The target is an HTH-type transcriptional regulator from the Asgard group.

Target sequence: MSEIIDDSQEEIPIVDTIYSIFRDSTRRKILTLLGNMKLTADELTKELGISRPAVEKHLKQMLEIGLIERKADTYPTLKYIYTIPSPGLELLSNVRDSIDTFISSLREEYTRRLENEEQMYVLGMSSKDRYEAIKKSYSSILERLQK

Starting minibinder: QRFRSLSGRELARRVRRRLFRKYGSRVDILELLIAEFLEDIFEDSEDAEEIFEHFERYVEKQIEKQQ

Nothing was measured in a lab: the structures are predictions, and each effect was judged from the computed interface.

## Variant 1: His54Phe + Tyr58His

His54Phe + Tyr58His, both in the binder's third helix, was predicted to be neutral. Phe54 lay against target Phe102, Leu106 and Glu109, just as the histidine had, and His58 kept the tyrosine's contact with target Phe102. This surface apparently accepted either pair of rings. The starting design remained the current lead.

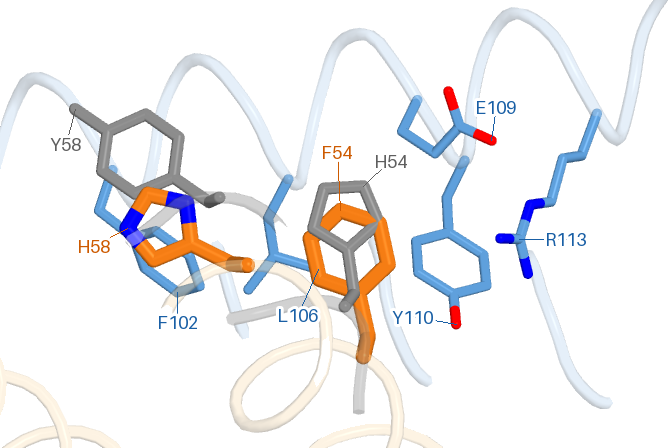
His54Phe + Tyr58His beside target Phe102, Leu106, Glu109, Tyr110 and Arg113, with old side chains in gray, new ones in orange and target residues in blue. These views use one predicted model apiece and draw its polar contacts as dashes; the text goes by what most predictions agree on, which may be fewer bonds.

## Variant 2: Arg21Pro + Glu36Asp + Asp44His

Arg21Pro + Glu36Asp + Asp44His ranked lower and was dropped. In the current lead, Glu36 in helix 2 formed a hydrogen bond with target Tyr19 and a salt bridge with target Arg23, while loop residue Asp44 paired with target Arg144. Binder Arg21, in helix 1, had no consistent partner on the target.

The variant could not be placed reliably, so its contacts are unknown. Proline may have disrupted helix 1, the shorter aspartate may have fallen short of its partners, or histidine may have cost the loop its salt bridge.

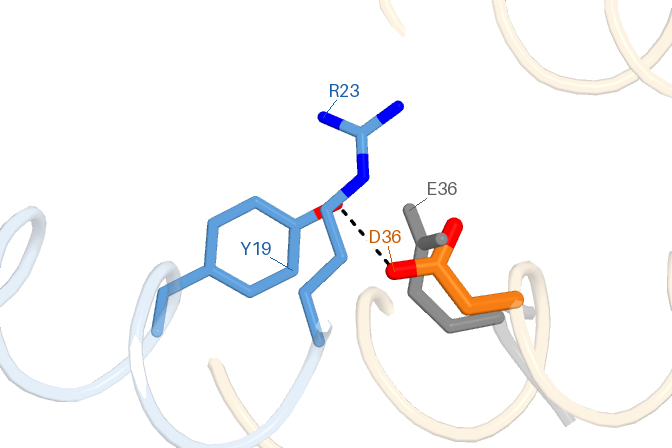
Glu36Asp with target Tyr19 and Arg23.

## Variant 3: Phe42Ile

On its own, Phe42Ile was predicted to be deleterious. Phe42, at the end of binder helix 2, had rested against target Ile141, Arg144 and Leu145, and with isoleucine no dependable binding mode emerged. Since isoleucine is also hydrophobic, this patch probably needed the reach or flat shape of the ring. Phe42 stayed.

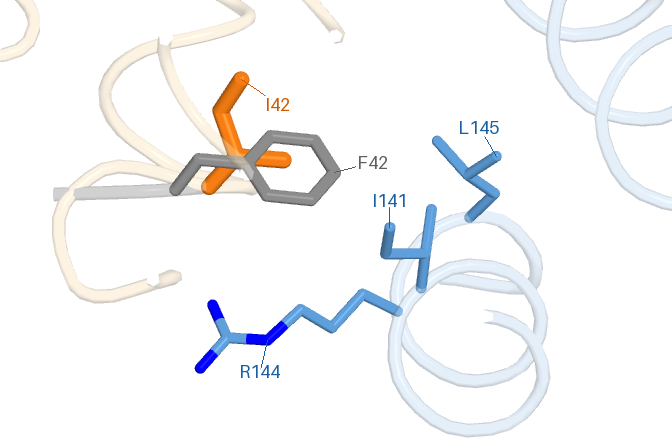
Phe42Ile next to target Ile141, Arg144 and Leu145.

## Variant 4: Arg9Glu + Ile41Trp + His54Lys

Combining Arg9Glu + Ile41Trp + His54Lys gave a design that ranked lower than the current lead. Before the change, Ile41 in helix 2 touched target Arg144 and made a backbone hydrogen bond to it, and His54 covered target Phe102, Leu106 and Glu109. Arg9 in helix 1 made no lasting contact.

The variant's position on the target was uncertain. Tryptophan may have been too bulky, or lysine a poor substitute for a ring on a partly hydrophobic surface, but the effects could not be separated. None of the mutations was kept.

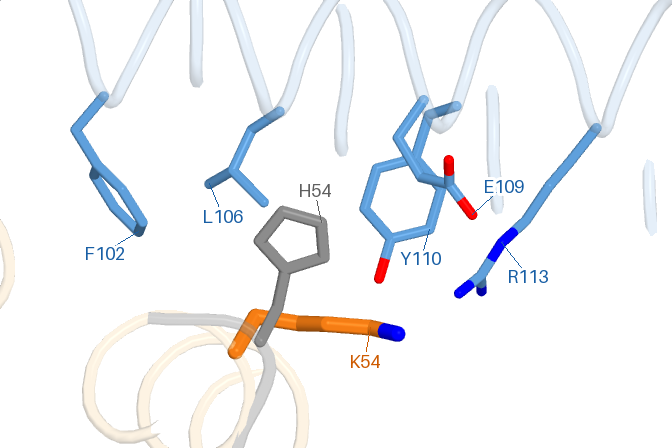
His54Lys among target Phe102, Leu106, Glu109, Tyr110 and Arg113.

## Variant 5: Phe42Tyr + Asp44Trp

Phe42Tyr + Asp44Trp was predicted to be deleterious and was discarded. No trustworthy arrangement of the complex was found. Tyrosine would bring a polar hydroxyl toward target Ile141 and Leu145, while tryptophan could not reproduce the salt bridge from binder Asp44 to target Arg144. The result fits a specific preference for phenylalanine at position 42, although the loop mutation could equally have been responsible.

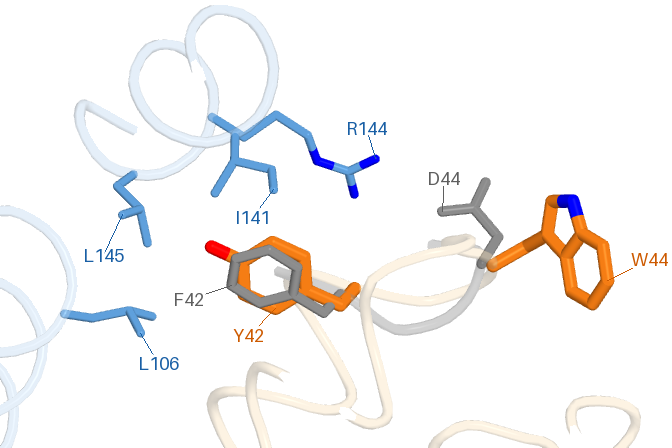
Phe42Tyr + Asp44Trp with target Leu106, Ile141, Arg144 and Leu145.

## Variant 6: Leu30Lys

Leu30Lys, early in helix 2, ranked level with the current lead, which stayed in place. Leucine had touched target Val95 and Ser98. Lysine kept both and also reached Asn94, and elsewhere binder Phe37 picked up target Ile103. Lysine's long carbon chain can stand in for leucine while its charged tip stays in water, which may explain the tolerance.

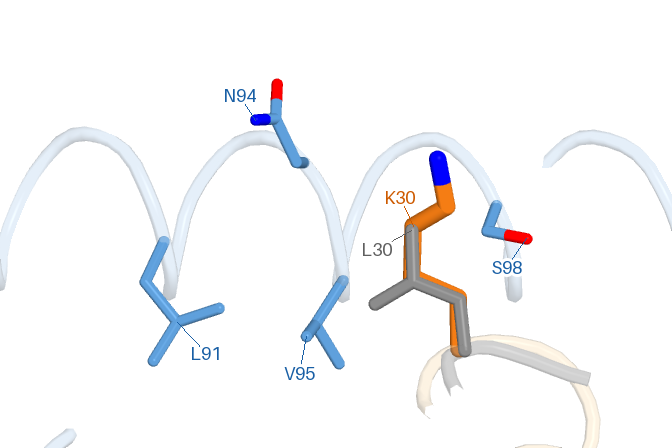
Leu30Lys near target Leu91, Asn94, Val95 and Ser98.

## Variant 7: Leu30Lys + Tyr58His

Together, Leu30Lys + Tyr58His ranked higher and became the current lead. Lys30 retained only target Ser98 of the leucine's partners, and His58 sat against target Phe102 as tyrosine had. Binder Phe37 again gained target Ile103, while binder Arg16 came close to the similarly charged target Arg23.

These contacts do not explain the gain. Comparison with variant 6 suggests that His58 helped when Lys30 was present, though it had brought no improvement alongside Phe54.

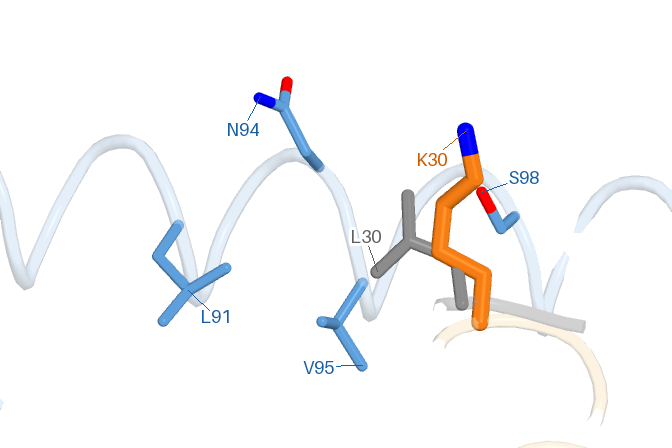
Leu30Lys in the double variant, with target Leu91, Asn94, Val95 and Ser98.

## Variant 8: Phe20Arg + Phe37Tyr

Phe20Arg + Phe37Tyr was predicted to be beneficial, and both mutations were carried forward. Phe20 in helix 1 had made no stable contact with the target, whereas Arg20 formed a salt bridge with target Asp16. In helix 2, Tyr37 preserved the phenylalanine's contacts with target Ile99 and Ile103. The new charge pair is a plausible contributor, but neither mutation was tried alone.

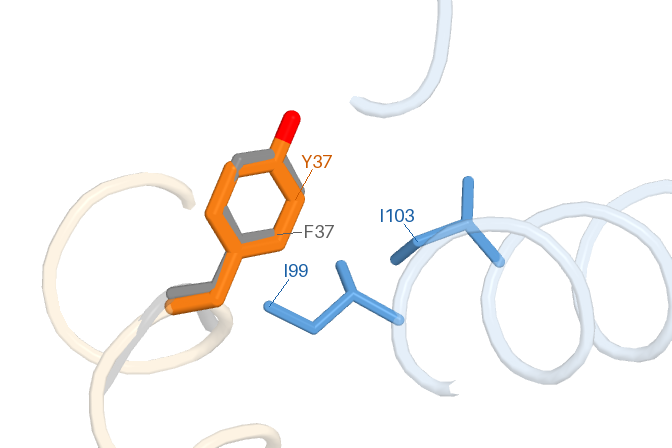
Phe37Tyr against target Ile99 and Ile103.

## Variant 9: Glu36Leu + Ile41Leu + Asp47Gln

With Glu36Leu + Ile41Leu + Asp47Gln, the design ranked higher and took over as the current lead. Leu36 gave up glutamate's hydrogen bond to target Tyr19 and salt bridge to target Arg23, but still lay against both and added target Phe22. Binder Glu39 now supplied a salt bridge to Arg23. Leu41 kept the backbone hydrogen bond to target Arg144 without isoleucine's packing there. In helix 3, Gln47 retained aspartate's contacts with target Ser137 and Ile141 and added a hydrogen bond to the Ser137 backbone.

Elsewhere, binder Arg16 settled against target Tyr19, and binder Arg9 approached the like charge of target Arg23. Binder Lys30 and Ser45 lost touch with target Ser98 and Arg144, respectively. Leucine may have suited the aromatic patch while a neighbour handled the charge, but the gain belongs to the set as a whole.

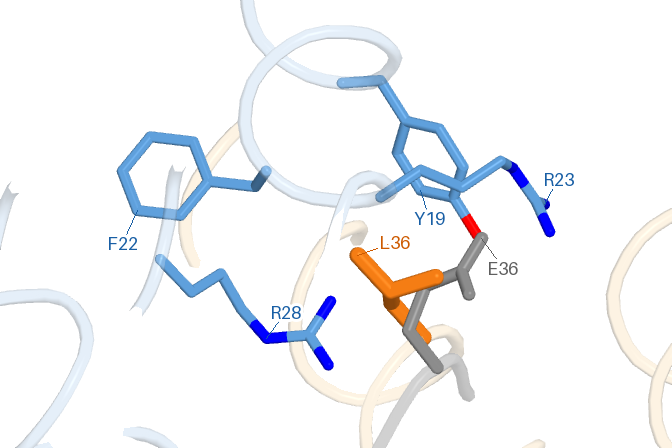
Glu36Leu with target Tyr19, Phe22, Arg23 and Arg28.

## Variant 10: Glu39Arg

The charge reversal Glu39Arg, in helix 2, was predicted to be neutral and was not adopted. Glutamate's hydrogen bond to target Tyr19 and salt bridge to target Arg23 gave way to a hydrogen bond with the Arg23 backbone, with the new positive charge near target Arg28. Meanwhile, binder Arg9 was no longer close to target Arg23, and binder Ser45 regained target Arg144. Gains and losses may have cancelled, and this salt bridge appeared replaceable.

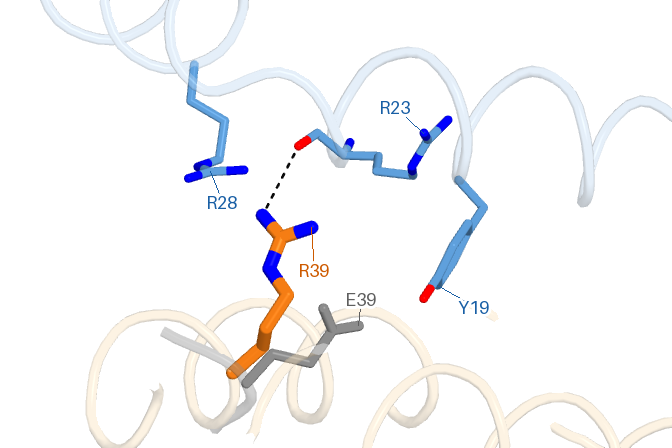
Glu39Arg beside target Tyr19, Arg23 and Arg28.

## Variant 11: Tyr37Phe + Asp40Pro

Tyr37Phe + Asp40Pro ranked about the same, leaving the current lead unchanged. Either ring at position 37 contacted target Ile99 and Ile103, suggesting that the hydroxyl mattered little. Pro40 lost aspartate's salt bridge to target Arg28 and found no regular partner. Proline usually strains a helix, so its tolerance late in helix 2 is not explained by the contacts.

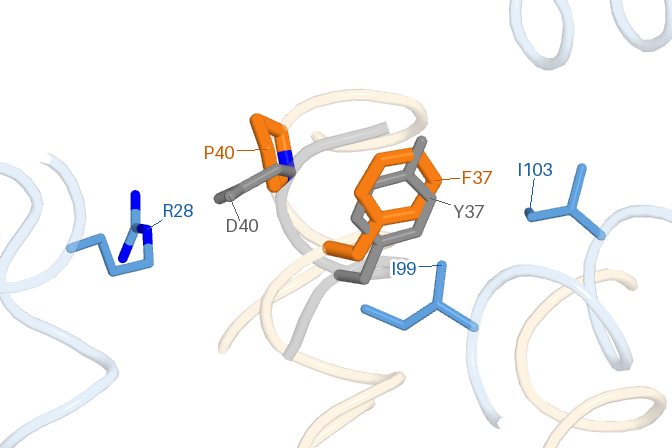
Tyr37Phe + Asp40Pro with target Arg28, Ile99 and Ile103.

## Variant 12: Ile34Leu

The single mutation Ile34Leu ranked higher and joined the current lead. In the middle of helix 2, isoleucine had touched target Ser98, Ile99 and Phe102, and leucine kept only Ile99 and Phe102. On either side, binder Lys30 recovered target Ser98 and binder Leu41 came to rest against target Arg144.

Leucine branches farther from the backbone than isoleucine and is generally more comfortable in a helix. It may therefore have let the whole helix seat better, with no change in side-chain size.

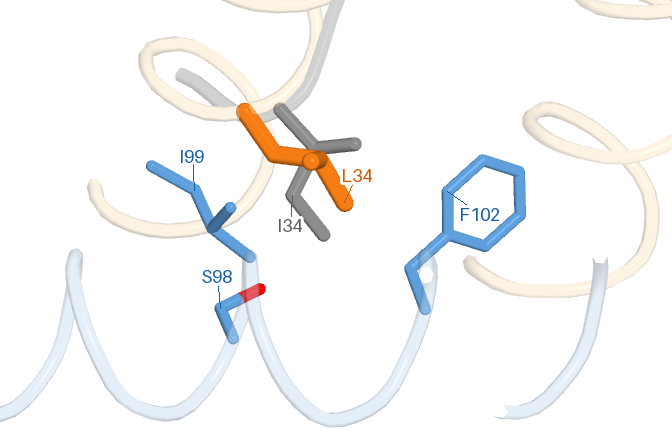
Ile34Leu facing target Ser98, Ile99 and Phe102.

## Variant 13: Ile51Val + His54Phe + Phe55Ala

Ile51Val + His54Phe + Phe55Ala, all in helix 3, was predicted to be deleterious and was set aside. Ile51 had contacted target Leu106 and Tyr110, but the smaller valine met Ile141 instead. Phe54 kept target Phe102, Leu106 and Glu109 and added Ser105, while losing histidine's contact with Tyr110 and hydrogen bond to Arg113. Ala55 still touched target Phe102, with far less side chain to offer. Binder His58 gained target Thr101, and binder Leu41 lost its packing against target Arg144.

Since His54Phe had been part of a neutral pair earlier, thinner hydrophobic packing at 51 and 55 is a reasonable suspect. The lost histidine contacts may also have mattered in this background.

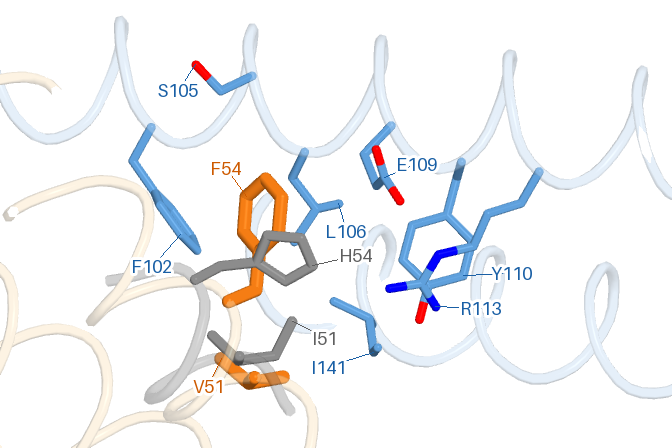
His54Phe + Ile51Val among target Phe102, Ser105, Leu106, Glu109, Tyr110, Arg113 and Ile141.

## Variant 14: Glu31Arg + Glu50Lys

Glu31Arg + Glu50Lys ranked far lower than the current lead and was not kept. In helix 2, Arg31 preserved glutamate's hydrogen bond to target Ser98. In helix 3, Lys50 still leaned on target Tyr110 but lost both the hydrogen bond to it and the salt bridge to target Arg113. Binder Lys30 also lost target Val95 and Ser98, while binder Leu41 gained target Lys147.

Replacing an arginine's acidic partner with a positive charge is a likely cause, although the disturbance around position 31 may have contributed.

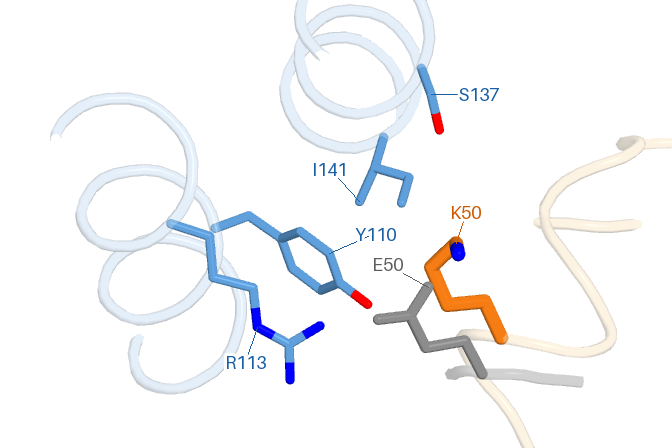
Glu50Lys with target Tyr110, Arg113, Ser137 and Ile141.

## Variant 15: Arg16Glu + Leu33Lys + Ile51Arg

Arg16Glu + Leu33Lys + Ile51Arg was predicted to be strongly deleterious, so the current lead stood. Arg16 in helix 1 had lain against target Tyr19, Leu33 in helix 2 against target Tyr19, Phe22 and Val95, and Ile51 in helix 3 against target Leu106 and Tyr110. The variant had no convincing placement on the target. Burying charges at 33 and 51 would probably be costly, since they would shed water on largely nonpolar surfaces, but no single mutation can be blamed.

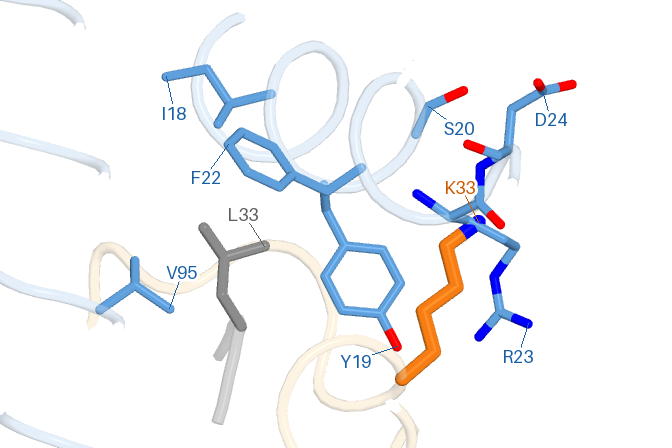
Leu33Lys, with the variant overlaid on the earlier design's pose, beside target Ile18, Tyr19, Ser20, Phe22, Arg23, Asp24 and Val95.

## Variant 16: Lys30Met + Glu50Lys

The pair Lys30Met + Glu50Lys ranked much lower and was dropped. Met30 kept target Asn94 and Val95 but lost Ser98, which also lost its hydrogen bond with binder Glu31. Lys50 only grazed target Tyr110, Ser137 and Ile141, with glutamate's hydrogen bond and salt bridge gone. Target Arg113 now had the positive charge of binder Arg57 nearby.

Glu50Lys was never tried alone, but large drops with different partner mutations suggest that the acid at position 50 was important.

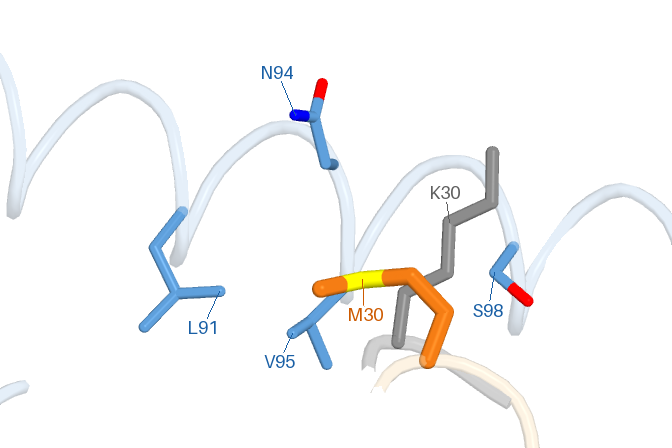
Lys30Met near target Leu91, Asn94, Val95 and Ser98.

## The final design

The best design was variant 12, which ranked far higher than the start and had a confidently predicted interface. It carried Phe20Arg + Leu30Lys + Ile34Leu + Glu36Leu + Phe37Tyr + Ile41Leu + Asp47Gln + Tyr58His.

Final sequence: QRFRSLSGRELARRVRRRLRRKYGSRVDIKELLLALYLEDLFEDSEQAEEIFEHFERHVEKQIEKQQ

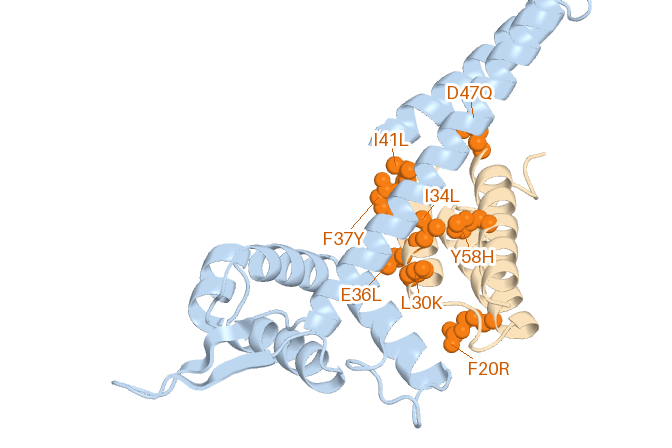
The final complex, with the target in pale blue, the binder in pale orange and side chains that differ from the start as orange spheres.

## What this target wants from a binder

The predictions favor a hydrophobic face along binder helix 2. Leu33 and Leu36 met target Tyr19 and Phe22, Leu34 met target Ile99 and Phe102, a ring at 37 covered target Ile99 and Ile103, and Phe42 sat on target Ile141, Arg144 and Leu145. Shape mattered within this face, as single mutations favored leucine at 34 and phenylalanine at 42, each over isoleucine.

In helix 3, they favor keeping substantial hydrophobic side chains at 51 and 55 and rings such as histidine at 54 and 58, facing the patch formed by target Phe102, Leu106 and Tyr110. The best-supported polar feature is Glu50, paired with target Tyr110 and Arg113. Arg20 opposite target Asp16 and Gln47 near target Ile141 also belong to the favored design, though each arrived with other mutations.

Binder positions 30, 39 and 40 looked more forgiving. The predictions argue most strongly against a positive charge at 50 and charged residues at 33 or 51, and also against shrinking the hydrophobic side chains of helix 3, with the caveat that all of these were seen only in combined variants.